Target, the sugar 3,4-ketoisomerase QdtA cupin domain-containing protein: MKILQGGFFEDHRGIVSFNNLLDLNLVKRMYVIENIDKEICRAWQGHQIEKRWFVAVNGLFEIKVVKIDDFKTPSDKLESESFVLKGKSMDSLYIEEGHATSIQALEPNSKLVVFSDYNLGEIKDDYKFDSQKWKH

Starting design, an 89-residue minibinder: SAEEQFDKVKNNPRVKRFAKEALKTVLKENPKLKKISKNVKNPQTARALADLAGDKLKESGSPEKRAVGRGVPRAAQKFPLKLFRLLMQ

Backbone model:
């Protein structure tokens, strides 16, 4: 897992936020997550092959990440690491293959852009685990 | 510089107090952030919390607090975990 640091600049016209470290040549698709409220937690989505990049474009998100030991029968005792993504800064959380994630908005009107290196349906690589499996 | 701003927070009791109070307010206003703050291991999360504390200070009517609000995130650019630990003492 790796943070690709973003940035912004501001003048009398407003703000331009950017990320110059995320390599768009690797990206095949993108989508936007907007949870209905802060109580929704999208957990746990795993990918054995697919890489993902998360970027908050508005608001605030907590992303928890678990490195999976065995995708068929993962241990219940795996530890998660928590990352906070804030809009404006456009920091990107890069998730290598072999991880599961949980996604929760910490503010209203939070929007998270997700990039992937595979087209939708190109591979069978979606693993879902019980939402309470690594909950702490 | 980031080094100068970190030294200011470390060595100036007024600056440290304003930054600690701002972080405390951020955590009080968001219980999920308060839970997260108890086990911050990665530098990016520490920077995000410092940015939020800086935003809180920039809302102040006090020019001194607004200046601290600009400096705290800058210090966190280079010393995010050290700054966070200092403010959580």
């Amino acid at each position: 897992m790796k943070i690709l640091q973003g940035g912004f600049f501001e003048d009398h016209r407003g703000i331009v936020s950017f990320n110059n470290l995320l390599d768009l040549n690797l990206v095949k698709r993108m989508y936007v997550i907007e949870n209905i409220d802060k109580e929704i937690c999208r957990a746990w989505q795993g990918h054995q092959i697919e890489k993902r990049w998360f970027v908050a474009v508005n608001g605030l998100f907590e992303i928890k990440v678990v490195k999976i030991d065995d995708f068929k029968t993962p241990s219940d005792k795996l530890e998660s690491e928590s990352f906070v993504l804030k809009g404006k800064s456009m920091d990107s959380l890069y998730i290598e293959e072999g991880h599961a994630t949980s996604i929760q908005a910490l503010e209203p009107n939070s929007k998270l852009v997700v990039f992937s290196d595979y087209n939708l349906g190109e591979i069978k690589d979606d693993y879902k685990f019980d939402s309470q499996k690594w909950k702490h | 510089s980031a080094e100068e701003q970190f030294d200011k927070v470390k060595n100036n009791p007024r600056v440290k107090r304003f930054a600690k109070e701002a972080l405390k307010t951020v955590l009080k206003e968001n219980p999920k952030l308060k839970k997260i703050s108890k086990n911050v291991k990665n530098p990016q999360t520490a920077r995000a919390l410092a940015d939020l504390a800086g935003d809180k200070l920039k809302e102040s009517g006090s020019p001194e607090k607004r200046a601290v609000g600009r400096g705290v995130p800058r210090a966190a650019q280079k010393f995010p975990l050290k700054l966070f630990r200092l403010l959580m003492q």

The site spans several target strands and nearby loops. Binder Leu33 and Ile36 (helix 3) and Ala48 and Leu52 (helix 4) cover a hydrophobic patch formed by target Leu60, Val84 and Leu106. Beside it, binder Asp55 forms a salt bridge with target Lys86.

The structures here are models, so read every effect on binding as a prediction rather than a measurement. Each mutant is built on and compared with the current lead, initially the starting design. Mutations are always in the binder and carry forward only if the mutant takes the lead.

## Mutant 1

What does Leu33Lys/Asn42Gln/Gln44Thr do to helix 3, a loop and helix 4?

Result: It is predicted to be strongly deleterious. No reliable binding arrangement emerges. Leu33 had covered target Leu60 and Leu106, where a charge would plausibly be costly, while Asn42 and Gln44 had hydrogen-bonded to the target backbone. Any of the three could be responsible.

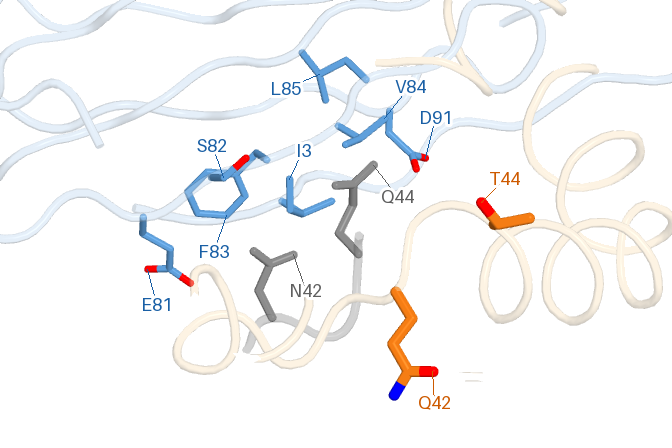
Gln44Thr and Asn42Gln, overlaid on the earlier design's pose near target Ile3, Ser82, Phe83 and Val84, with old side chains gray, new ones orange and target residues blue. Each close-up shows one of several predicted models, with close polar atoms joined by dashes; some don't hold up in repeat predictions, and the text doesn't count them.

## Mutant 2

How does Arg47Val/Gln77Gly, in helices 4 and 5, fare?

Result: The pair is predicted to be deleterious. Neither residue at 47 makes steady contact, but Gly77 gives up a hydrogen bond to target Gln5, and binder Gln44 loses its backbone bond. Glycine may also loosen the helix.

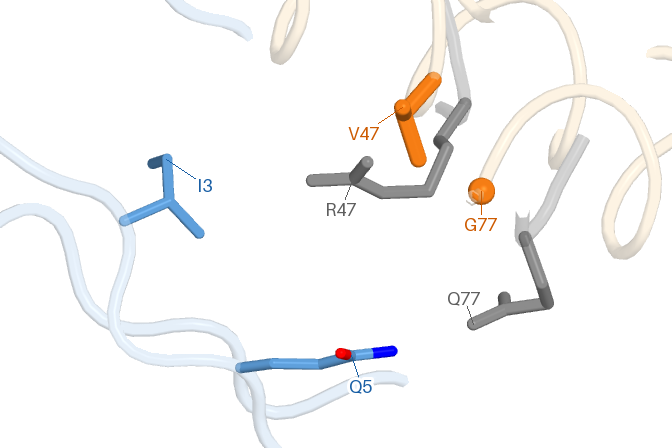
Arg47Val and Gln77Gly with target Ile3 and Gln5.

## Mutant 3

What follows from Lys41Arg/Arg47Trp, in a loop and helix 4?

Result: The predicted effect is neutral. Both positions previously lacked steady contacts. Arg41 now grazes target Ser80 and Glu81, and Trp47 rests on target Ser89, but these polar surfaces probably offer little to bury.

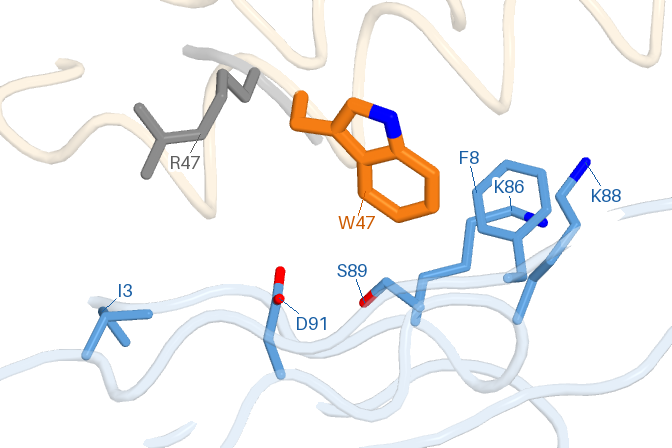
Arg47Trp near target Lys88, Ser89 and Asp91.

## Mutant 4

Both Ala48Val/Asp55Glu mutations enlarge helix 4 side chains. What happens?

Result: This mutant is predicted to be strongly beneficial and becomes the current lead. Position 48 moves from target Val84 to target Lys86, whose long hydrocarbon stem can suit valine. Glu55 keeps the salt bridge to that lysine, and binder Gln44 gains a hydrogen bond to target Asp91. Other polar contacts disappear, so the size of the gain is not readily explained.

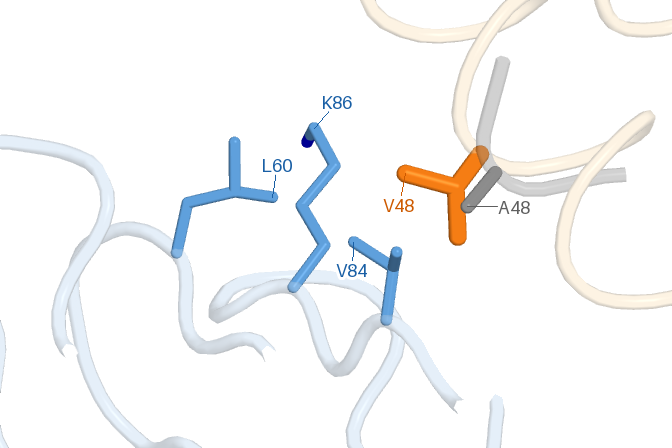
Ala48Val with target Leu60, Val84 and Lys86.

## Mutant 5

What is the effect of Lys32Tyr/Ile36Ser/Leu52Glu, across helices 3 and 4?

Result: It is predicted to be strongly deleterious. Tyr32 adds contact with target Lys38, but Ser36 hardly reaches target Glu62 and Val84, which isoleucine covered. Glu52 trades packing on target Leu60 for a salt bridge to Lys86, near the like-charged Glu107. Lost hydrophobic cover is a likely cause.

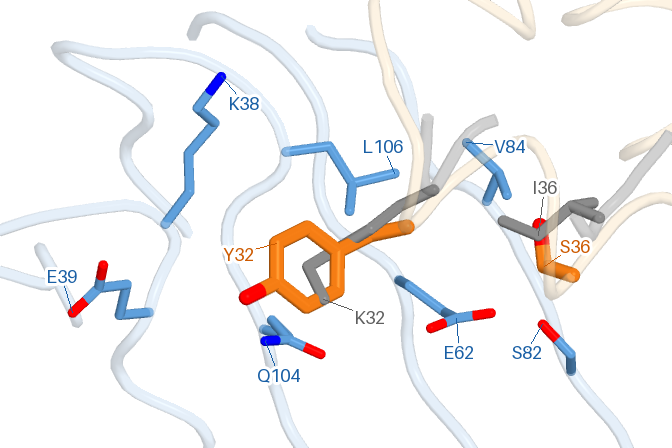
Lys32Tyr and Ile36Ser near target Lys38, Glu62, Val84 and Leu106.

## Mutant 6

How do helices 3 and 4 respond to Lys32Phe/Gln44Thr/Glu55Tyr?

Result: The prediction is strongly deleterious, and the binder cannot be placed with confidence. The replaced residues had engaged target Leu106, Ile3, Val84, Asp91 and Lys86. Gln44Thr also appears in mutant 1, which makes it suspect without isolating it.

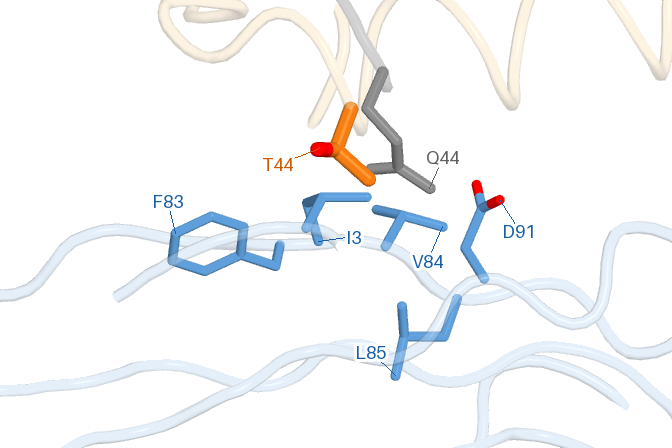
Gln44Thr near target Ile3, Val84 and Asp91.

## Mutant 7

What about Glu55Tyr/Gln77Tyr, in helices 4 and 5?

Result: Together they are predicted to be strongly deleterious. Tyr55 loses the salt bridge to target Lys86 and finds no substitute, while Tyr77 only brushes target Gln5. This suggests that position 55 needs its negative charge.

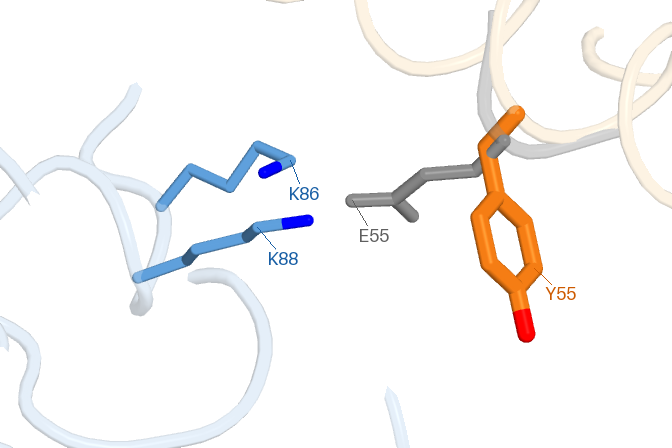
Glu55Tyr with target Lys86 and Lys88.

## Mutant 8

How does Asp51Trp/Gln77Thr, in the same two helices, compare?

Result: It is predicted to be deleterious. Asp51 touched target Lys86, whereas Trp51 also reaches target Phe8, Lys88 and Ser89. Position 77 stays out of contact. The extra packing does not explain the decline, though removing an acid near two lysines might.

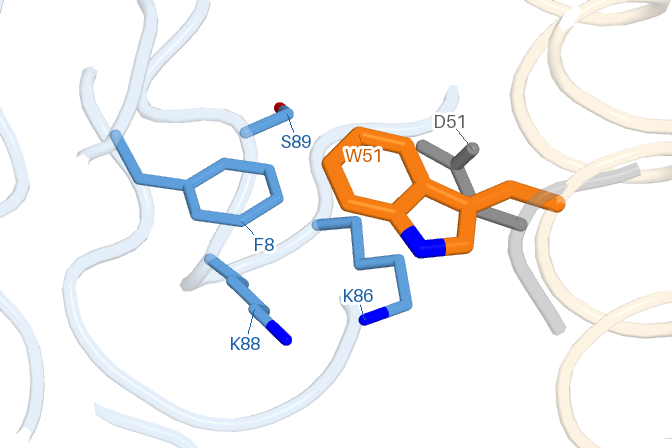
Asp51Trp with target Phe8, Lys86, Lys88 and Ser89.

## Mutant 9

What does Leu33Phe/Thr45Ser do in helices 3 and 4?

Result: A strongly deleterious effect is predicted. Phe33 keeps target Leu60 and Leu106 and adds Val84, but the binder shifts, and Ser45 loses threonine's light contact with target Ser82 and Val84. The ring may be too bulky for the original fit.

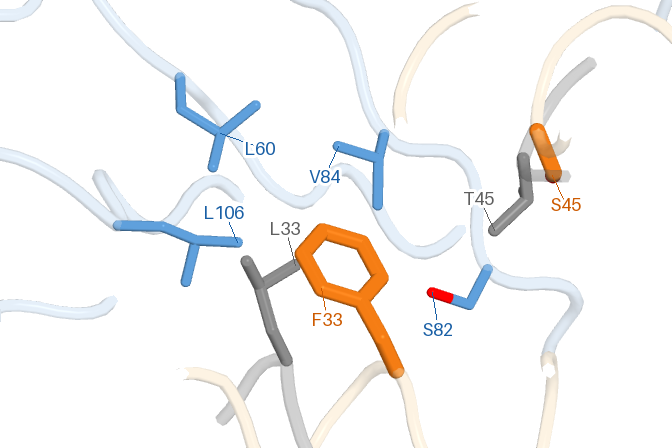
Leu33Phe and Thr45Ser with target Leu60, Ser82, Val84 and Leu106.

## Mutant 10

Asn30Arg/Leu52Val/Gln77Asn alters a loop and helices 4 and 5. With what effect?

Result: The trio is predicted to be deleterious. Arg30 exchanges a hydrogen bond to the backbone of target Leu106 for a salt bridge with target Glu107, and position 77 remains unengaged. Val52 no longer reaches target Leu60, and binder Leu33 leaves target Leu106. The new charge pair apparently cannot offset thinner packing.

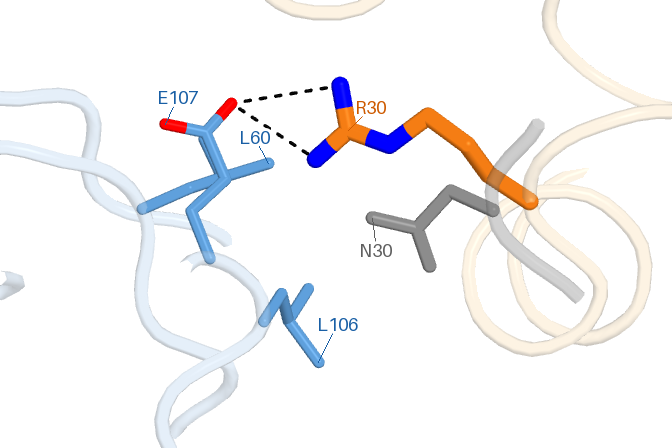
Asn30Arg with target Leu60, Leu106 and Glu107.

## Mutant 11

What comes of Asn12Ser/Val48Ala/Ala67Glu, in a loop and helices 4 and 5?

Result: This combination is predicted to be deleterious. Ala48 returns from target Lys86 to Val84, and binder Gln44 loses its bond to target Asp91. Positions 12 and 67 make no steady target contact, so the reversion may be the cause, though effects on the fold remain possible.

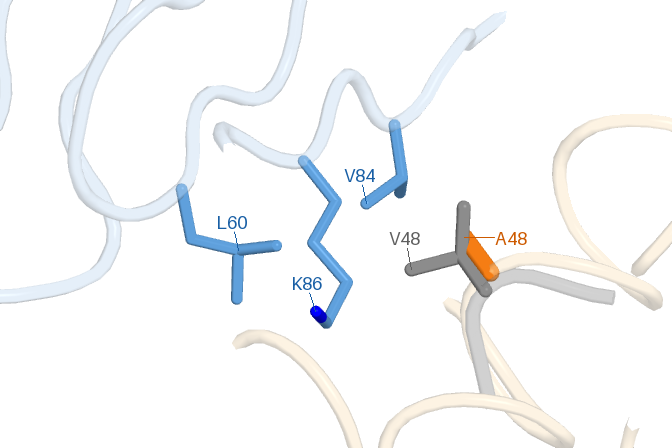
Val48Ala with target Leu60, Val84 and Lys86.

## Mutant 12

How does Ile36Tyr/Thr45Met/Leu52Tyr, with larger residues in helices 3 and 4, fare?

Result: It is predicted to be strongly deleterious. Tyr36 and Tyr52 add hydrogen bonds to target Glu62 and Glu107, respectively, and Met45 settles on target Val84. However, binder Leu33 loses both its leucine partners, suggesting that the added bulk lifts it off the patch.

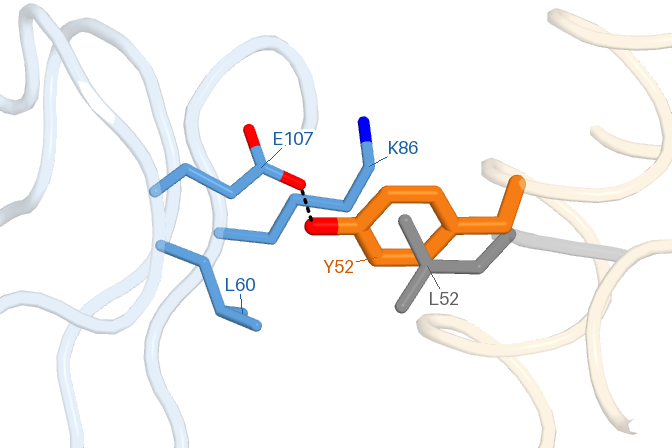
Leu52Tyr with target Leu60, Lys86 and Glu107.

## Mutant 13

And Ile36Val/Leu52Thr, with smaller residues in those helices?

Result: These are predicted to be deleterious. Val36 retains target Glu62 and Val84, but Thr52 loses target Leu60 and only skims Lys86. Binder Leu33 also leaves target Leu106. Threonine is probably too short and polar to replace leucine here.

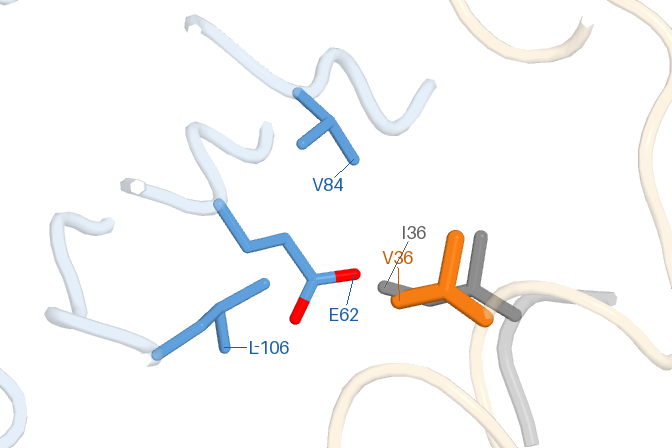
Ile36Val with target Glu62, Val84 and Leu106.

## Mutant 14

What does Gln44Ser/Val48Ala/Glu55Asp do to helix 4?

Result: It is predicted to be beneficial and takes the lead. Ser44 keeps target Ile3 and the backbone bond to Val84, and now packs against Asp91. Ala48 returns to target Val84, and Asp55 still pairs with target Lys86. Binder Asn42 and Thr45 gain hydrogen bonds to the target backbone.

Two mutations are reversions, so Gln44Ser alone accounts for the gain over the starting design. A small side chain may let this segment sit closer to the target strand.

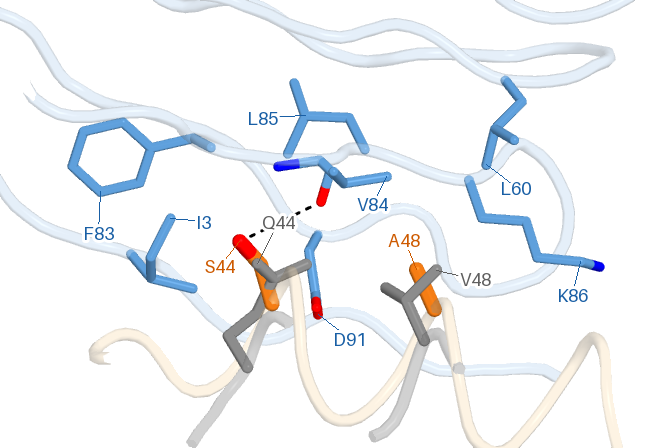
Gln44Ser and Val48Ala near target Ile3, Val84, Lys86 and Asp91.

## Mutant 15

What is expected of Arg47Asn/Pro73Glu, in helices 4 and 5?

Result: The pair is predicted to be beneficial, giving a new current lead. Arg47 had come to engage target Gln5 and Asp91, whereas Asn47 only hydrogen-bonds to Asp91. Unlike proline, Glu73 reaches the target, forming a salt bridge with Lys88 despite nearby Glu10. Binder Asp51 also pairs with target Lys86 and Lys88, so better charge matching may explain the gain.

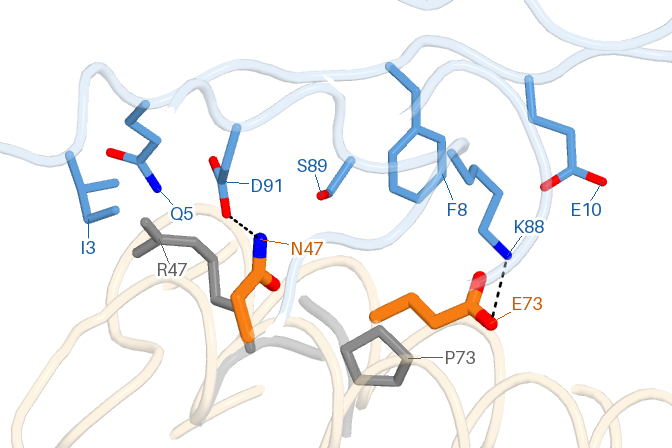
Arg47Asn and Pro73Glu near target Gln5, Glu10, Lys88 and Asp91.

## Mutant 16

How does Asn47Arg/Asp51Gln/Lys78Ser, in the same helices, perform?

Result: The prediction is beneficial, and this becomes the current lead. Arg47 recovers its hydrogen bond to target Gln5 and salt bridge to Asp91. Gln51 stays against target Lys86 but gives up both salt bridges, and Ser78 drops a faint contact with target Gln5. Arginine's reach may outweigh these losses, but no mutation is isolated.

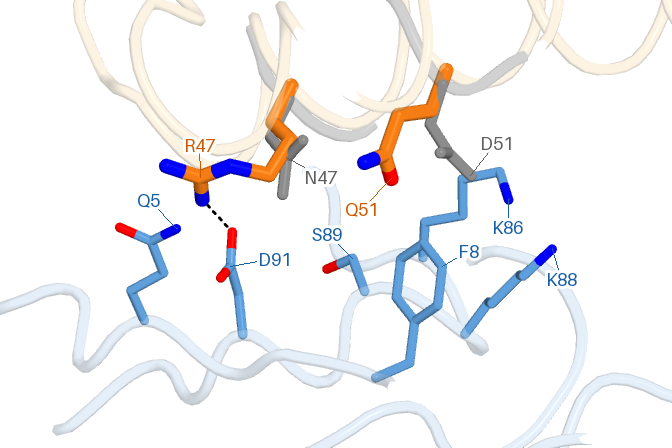
Asp51Gln and Asn47Arg near target Gln5, Lys86, Lys88 and Asp91.

## Mutant 17

What happens with Asn42Thr/Leu52Glu, in a loop and helix 4?

Result: It is predicted to be deleterious. Thr42 keeps target Phe83 but loses the backbone bond to Ser82. Glu52 still touches target Leu60 and pairs with Lys86, yet sits near Glu107. Repulsion and a partly buried charge probably cost more than the salt bridge returns.

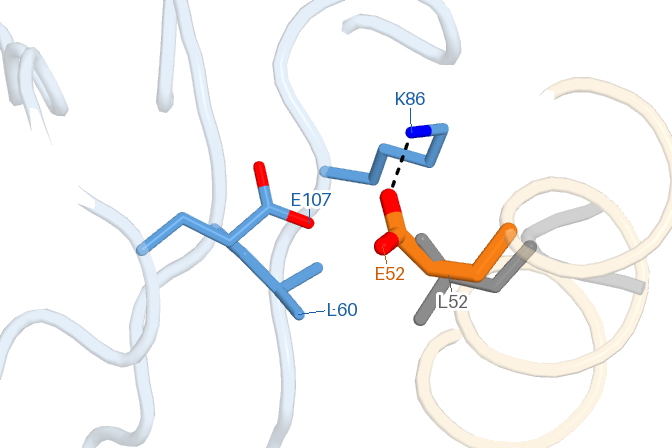
Leu52Glu with target Leu60, Lys86 and Glu107.

## What the predictions favor

The best design is mutant 16, which carries Gln44Ser/Asp51Gln/Pro73Glu/Lys78Ser. It has a confidently modeled interface and is predicted to bind far better than the start.

Final sequence: SAEEQFDKVKNNPRVKRFAKEALKTVLKENPKLKKISKNVKNPSTARALAQLAGDKLKESGSPEKRAVGRGVERAAQSFPLKLFRLLMQ

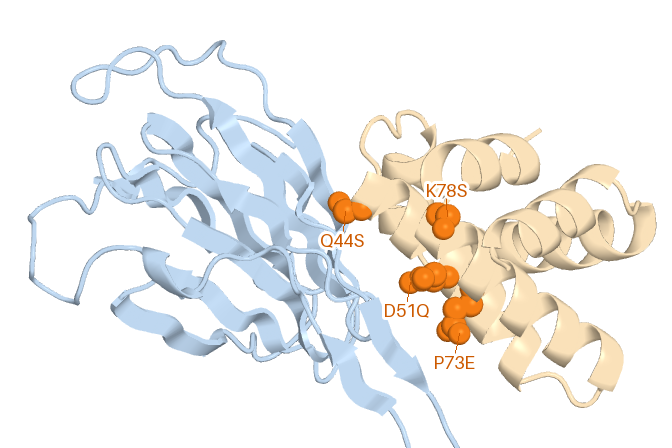
The final complex, with the target pale blue, the binder pale orange and side chains that differ from the start as orange spheres.

The predictions favor medium-sized aliphatic residues, binder Leu33, Ile36 and Leu52, over target Leu60, Val84 and Leu106. Every mutant altering them is predicted to be deleterious, though always with several mutations at once. Binder position 48 accepts alanine or valine, depending on context.

Along the target strand from Ser82 to Val84, the models favor backbone hydrogen bonds from binder Asn42, Ser44 and Thr45, with the clearest evidence for serine at 44. Around the rim, they favor an acid at binder position 55 for target Lys86. The best design also pairs binder Glu73 with target Lys88, and binder Arg47 with target Asp91, although asparagine is tolerated at 47.

The predictions argue against charged, aromatic or shorter side chains on the hydrophobic patch, against tyrosine at 55 and, tentatively, against threonine at 44. Added salt bridges and bulk do not appear to compensate for disturbed central packing.